Designing a nanobody against a bacterial Mrr-like N-terminal domain

A helix-borne tyrosine is the most distinctive residue at this site, sitting among aliphatic, acidic and basic side chains. The target is a bacterial restriction system protein containing an Mrr-like N-terminal domain, and the binder is a 113-residue nanobody. All structures and binding effects here come from computation, not from the bench.

Target sequence: MMIPDFQSIMLPLLKISEDKKEHTLQEVRNSLADYFNLTKEEKSKLLSKSKQPVFNNRVGWARTYLKKAGLLEYTPKGHFRITERGLKVLQEKPSIINVKYLKQFPELLEFIKPTKKEKKIKDKGIELLLEEKTPEDLLEIG

Starting nanobody: QVQLQESGGGLVQPGGSLRLSCAASGTLFGKLAAGWYRQAPGKERELVASILSSGSTNYAESVEGRFTISRDNVKNTLYLQMNSLKPEDTAMYYCRDIIGDSWGQGTQVTVSS

A model of the two together, with the target as the first chain:
Amino acid sequence: MMIPDFQSIMLPLLKISEDKKEHTLQEVRNSLADYFNLTKEEKSKLLSKSKQPVFNNRVGWARTYLKKAGLLEYTPKGHFRITERGLKVLQEKPSIINVKYLKQFPELLEFIKPTKKEKKIKDKGIELLLEEKTPEDLLEIG
Amino acid sequence: QVQLQESGGGLVQPGGSLRLSCAASGTLFGKLAAGWYRQAPGKERELVASILSSGSTNYAESVEGRFTISRDNVKNTLYLQMNSLKPEDTAMYYCRDIIGDSWGQGTQVTVSS
Repeated sequence: MMIPDFQSIMLPLLKISEDKKEHTLQEVRNSLADYFNLTKEEKSKLLSKSKQPVFNNRVGWARTYLKKAGLLEYTPKGHFRITERGLKVLQEKPSIINVKYLKQFPELLEFIKPTKKEKKIKDKGIELLLEEKTPEDLLEIG
Repeated sequence: QVQLQESGGGLVQPGGSLRLSCAASGTLFGKLAAGWYRQAPGKERELVASILSSGSTNYAESVEGRFTISRDNVKNTLYLQMNSLKPEDTAMYYCRDIIGDSWGQGTQVTVSS
């Protein structure tokens, strides 16, 4: 079972947003699941803690990183759209957008800059971090 | 590897209609975020219409109400129905797999009186 990680989701997600229209997270989750040819089993796999589907959580993290890097912006009611910076990135035709690529943007560096507590979590690996709800998911719940 | 081939371009009078087709091999349009783009001489390529795997569509303001994107999953073909054509619609039209970044060779549409 190979569910794509959030870093491999970022460029496809940004490309869907190229139309400059508002998009919802669920709309993008559905389109990307089809693009990656996810099986029924892969779509239904849940995180052990939050019980959120693994893929849906990873799309959420991809959006979070793109937003923090300034490539997407939020609109009212929790929708999002591409920014001018995001459009310029797509014009450069990168082969991949991963965290390493996004570190060129100072806004992302401030988002991922570790605190003392987060340095300990970083030693356990990025997979453990990805099992948590995104900041946007936590805000929507409450 | 997706391969895309457009057809249906041509010369048409203002106010006329034309339907573009794009055949795909190597994947299914029902699984793609797909779109039609156009490029007039000396201008950048621009999105005209897109369709997501869900069937959700979006259009450039300049063509909304006049153009319709659709697909036929049995024939594995993407369409662009173009009505009420104007001279400013003159361009080379391209079919694209948006996420995979695959392009067809293009088909010319010329709207001239």

Numbering runs sequentially along each chain, with no antibody scheme. Each candidate adds a mutation to the parent, meaning the best design so far, and is compared with it.

The predicted verdict on N58E, in CDR2, is worsened binding. The binder's Asn58 hydrogen bonds to Asp19 in a target loop and rests against Lys21. Glutamate still touches both, but gives up the hydrogen bond and brings a negative charge close to Asp19. That exchange probably explains the loss.

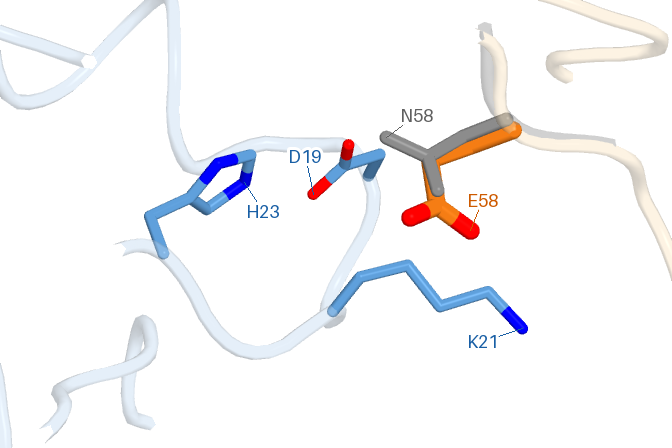
N58E near target Asp19, Lys21 and His23, with the old side chain gray, the new one orange and target residues blue, as in all the close-ups. These views use one predicted model apiece and draw its polar contacts as dashes; some don't hold up in repeat predictions, and the text doesn't count them.

The next candidate, L52H in CDR2, is modelled as strongly destabilizing for binding. Leu52 lies against the target's helical Ile16 and Glu27. With histidine the complex cannot be placed reliably, so there are no new contacts to read. A polar ring may be a poor substitute for leucine beside Ile16.

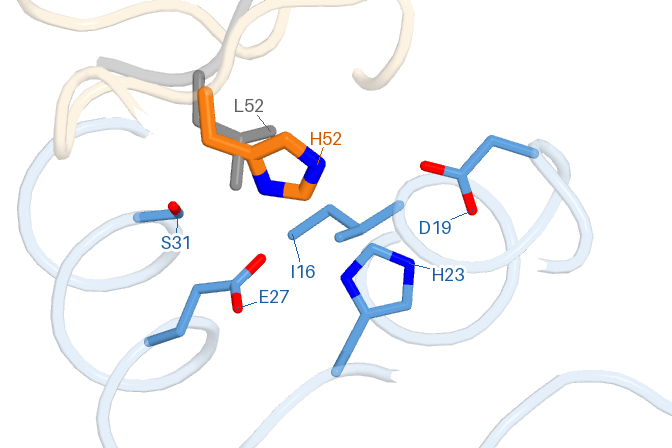
L52H with target Ile16, Asp19, His23, Glu27 and Ser31.

With I99M in CDR3, predicted binding deteriorates sharply. Ile99 nestles against the target's Pro12, Ile16 and Tyr35, while its backbone hydrogen bonds to Lys15. The methionine candidate yields no trustworthy binding geometry. Both side chains are hydrophobic, so this patch may depend on isoleucine's compact, branched shape.

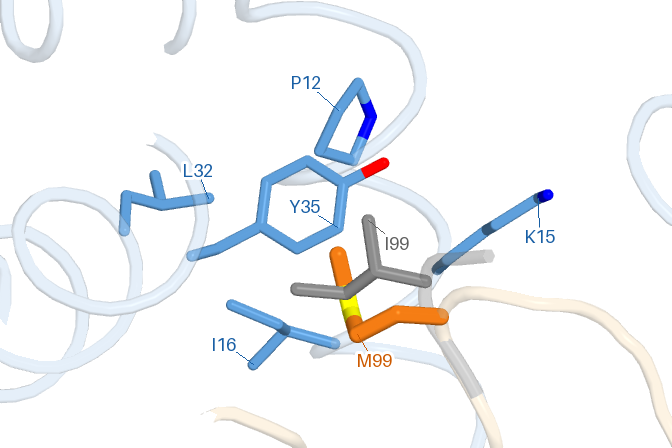
I99M with target Pro12, Lys15, Ile16, Leu32 and Tyr35.

As for S56R in CDR2, this candidate is expected to bind much more tightly. Ser56 only grazes the target's Glu27. Arginine lies along that residue, forms a salt bridge with it, and hydrogen bonds to His23 and the backbone of Glu22. Its reach and positively charged, donor-rich tip seem well matched to this acidic spot. S56R joins the parent.

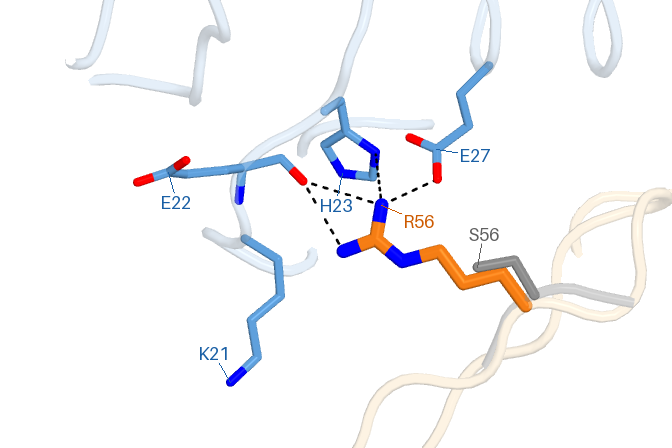
S56R with target Lys21, Glu22, His23 and Glu27.

The computed interaction benefits from A34M in CDR1. Neither alanine nor methionine keeps up a contact with the target, although the binder's Leu28 now meets the target's Asn37. The effect may be indirect, perhaps through the way CDR1 sits, but the contacts do not settle it. A34M is carried forward.

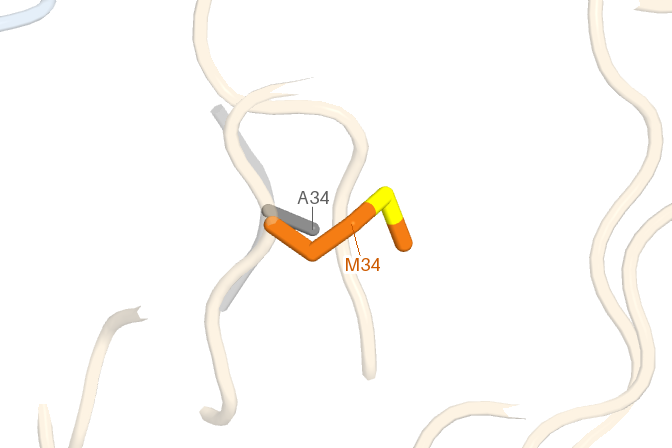
A34M, with no target residue near enough to be drawn.

For S53T in CDR2, the predicted verdict is much worse binding. Serine and threonine both touch and hydrogen bond to the target's helical Asp34, so the local contacts do not explain the drop. Elsewhere, the binder's Leu28 loses touch with target Asn37. One possibility is that the added methyl branch nudges the binder out of position.

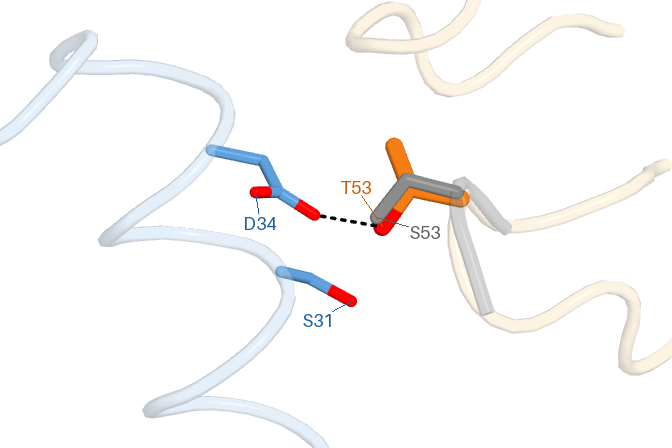
S53T with target Ser31 and Asp34.

The N58S mutation in CDR2 is computed to be stabilizing for binding. Serine keeps asparagine's hydrogen bond to target Asp19 and now sits against that residue instead of Lys21. The binder's framework Leu47 also gains contact with target Glu18. A small, neutral donor plausibly lets the surfaces settle together without the repulsion glutamate brings. N58S enters the parent.

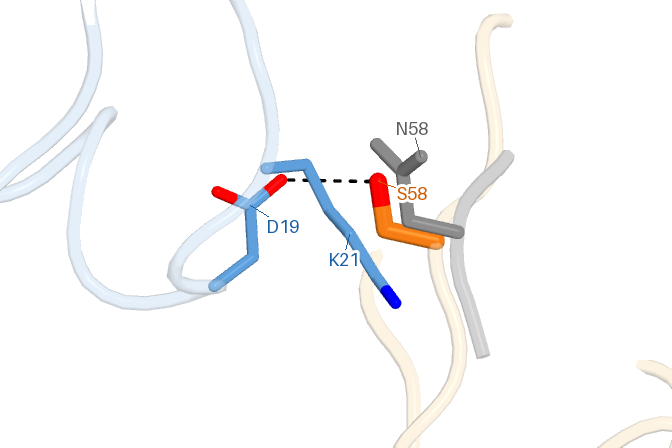
N58S with target Asp19 and Lys21.

With S58W at the same position, modelled binding falls far below the parent's. Tryptophan touches target Asp19 and Lys21, but serine's hydrogen bond gives way to one with the Asp19 backbone. The binder's Arg56 also loses its hydrogen bond to target His23. The bulky ring probably disturbs how CDR2 meets this loop.

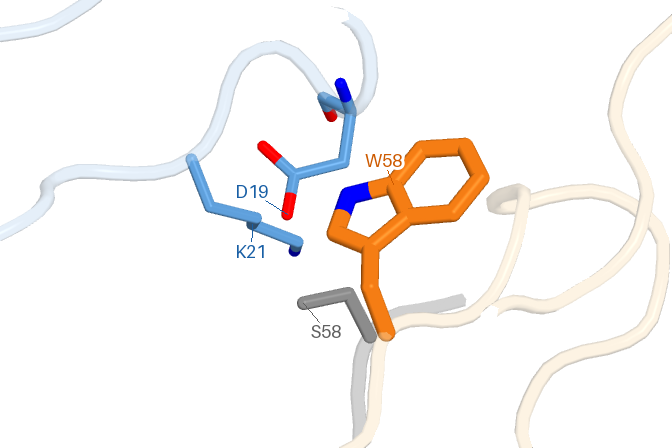
S58W with target Asp19 and Lys21.

The R96N candidate, changed in CDR3, is predicted to bind about as well as the parent. Arg96 forms a salt bridge with target Glu18, but also lies near the like-charged Lys15. Asparagine has no lasting contact with the target. Losing an attraction and a repulsion together may roughly cancel out. The parent keeps Arg96.

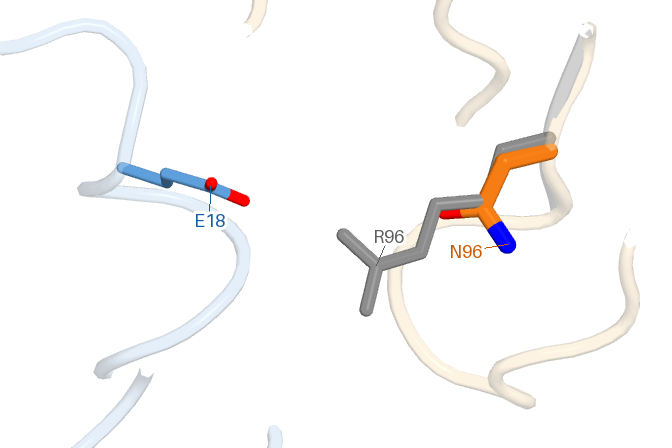
R96N with target Glu18.

The modelled interaction suffers badly with G100D in CDR3. Gly100 just brushes target Tyr35, whereas aspartate hydrogen bonds to it. Meanwhile, the binder's Leu47 loses its contact with target Glu18. The new bond may not repay the cost of desolvating a charge, or the loop may need glycine's backbone freedom.

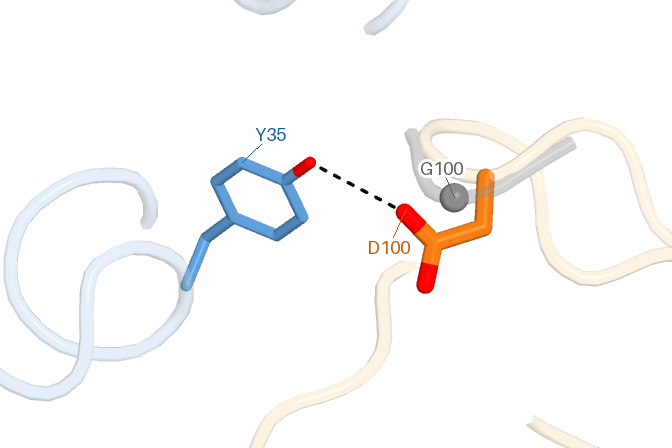
G100D with target Tyr35.

For I99F in CDR3, the computed verdict is greatly worsened binding. Phenylalanine retains isoleucine's contacts with target Pro12, Ile16 and Tyr35, keeps the backbone hydrogen bond to Lys15, and also reaches Leu32. Those contacts alone do not account for the result. Taken with methionine, it suggests that shape matters more here than extra hydrophobic surface.

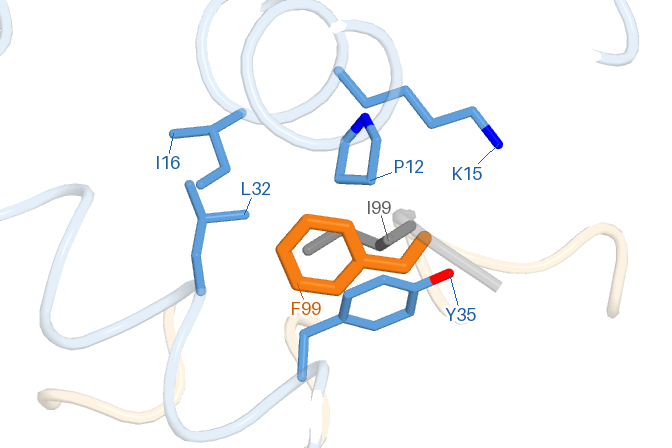
I99F with target Pro12, Lys15, Ile16, Leu32 and Tyr35.

The R96K mutation in CDR3 is predicted to be neutral for binding. Lysine holds no persistent target contact, so both the Glu18 salt bridge and the close approach to Lys15 disappear. The binder's Asp101 picks up a salt bridge with target Lys15. Since asparagine is tolerated too, Arg96 appears to contribute little overall, though it stays in the parent.

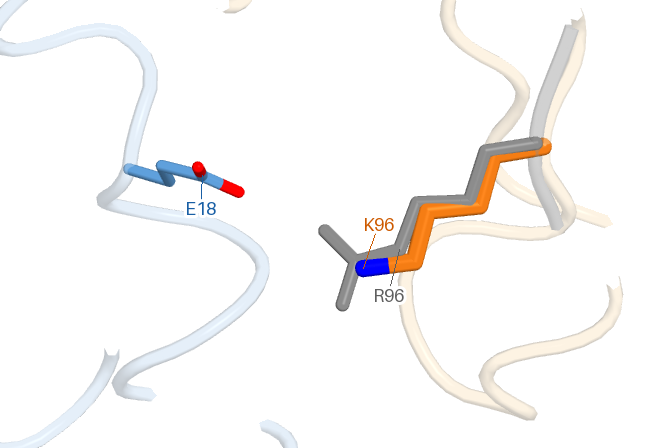
R96K with target Glu18.

With S53I in CDR2, predicted binding deteriorates steeply. Isoleucine leans on target Ser31 and Asp34 but cannot make serine's hydrogen bond to Asp34, and the binder's Ser58 now touches target Lys21. The missing bond is unlikely to be the whole story, because threonine keeps it and also fares poorly. Both replacements branch at the beta carbon, which suggests limited room.

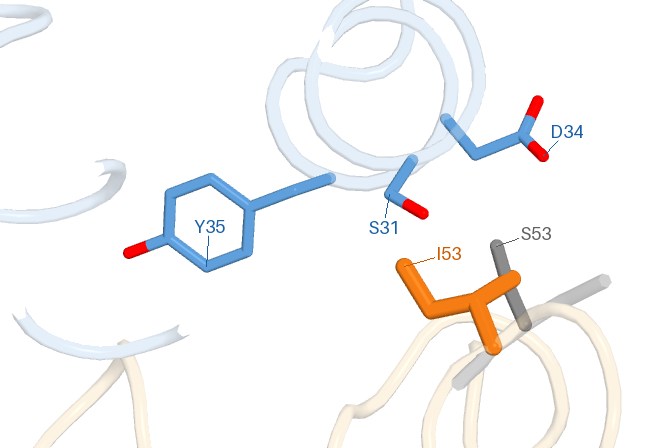
S53I with target Ser31, Asp34 and Tyr35.

As for L28Y in CDR1, it is expected to bind much like the parent. Leucine rests against Asn37 in a target loop, and tyrosine keeps that contact while adding a hydrogen bond. Such a bond may do little more than replace one with water. Leu28 stays.

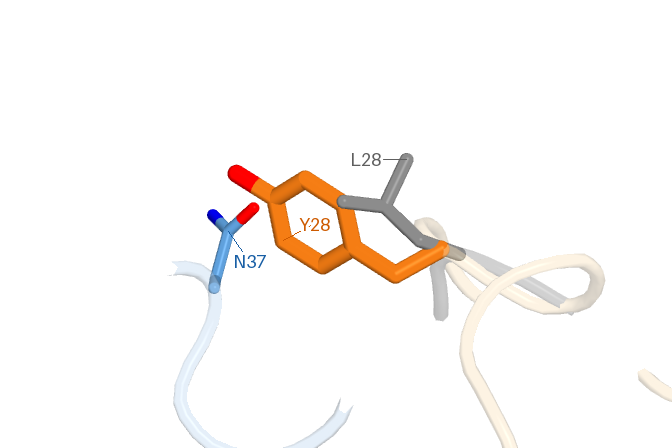
L28Y with target Asn37.

The computed interaction is essentially unaffected by I98V in CDR3. Isoleucine and valine both lie against target Lys15, so the shorter branched side chain seems to supply enough of the same contact. The parent retains Ile98.

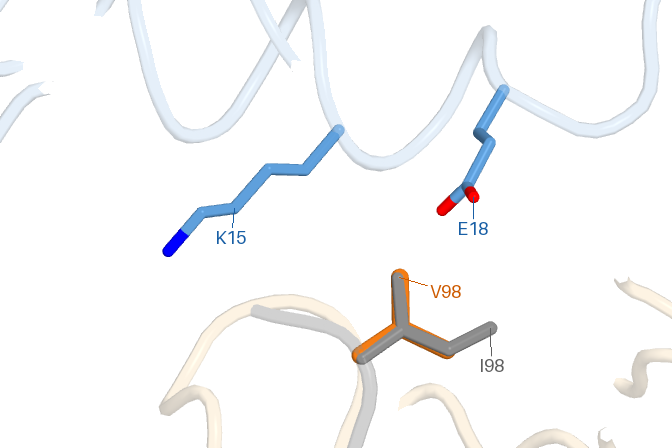
I98V with target Lys15 and Glu18.

The best design overall carries A34M, S56R and N58S. It is predicted to bind far better than the starting nanobody, and its interface is modelled with confidence.

Final nanobody: QVQLQESGGGLVQPGGSLRLSCAASGTLFGKLAMGWYRQAPGKERELVASILSSGRTSYAESVEGRFTISRDNVKNTLYLQMNSLKPEDTAMYYCRDIIGDSWGQGTQVTVSS

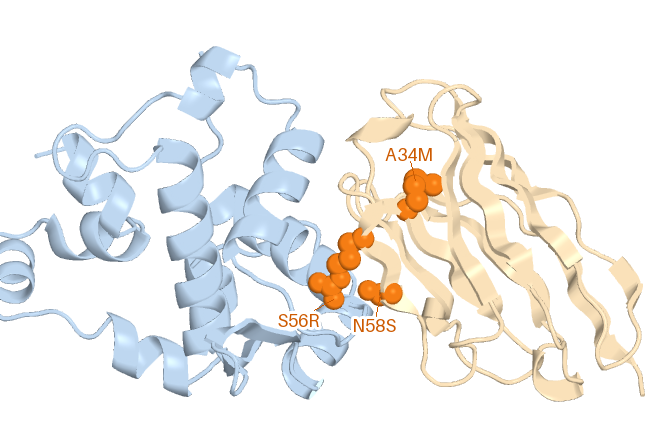
The whole final complex, with the target pale blue, the binder pale orange and the side chains that differ from the start as orange spheres.

For this target, the predictions favor well-fitted aliphatic side chains supported by polar contacts. Keep the binder's Ile99 against target Pro12, Ile16 and Tyr35, and its Leu52 against Ile16 and Glu27. They favor arginine at binder position 56 to engage Glu27, His23 and the Glu22 backbone, and small serines at 53 and 58 to hydrogen bond with Asp34 and Asp19. Methionine is preferred to alanine at binder position 34, apparently indirectly. The framework's Tyr37 and Leu47 contact the target around Glu18 and Asp19, but their importance is untested.

Binder positions 28, 96 and 98 tolerate the replacements tried, with no clear predicted gain. The changes the predictions argue against are histidine at 52, beta branching at 53, an acid or a bulky ring at 58, methionine or phenylalanine at 99, and aspartate in place of Gly100.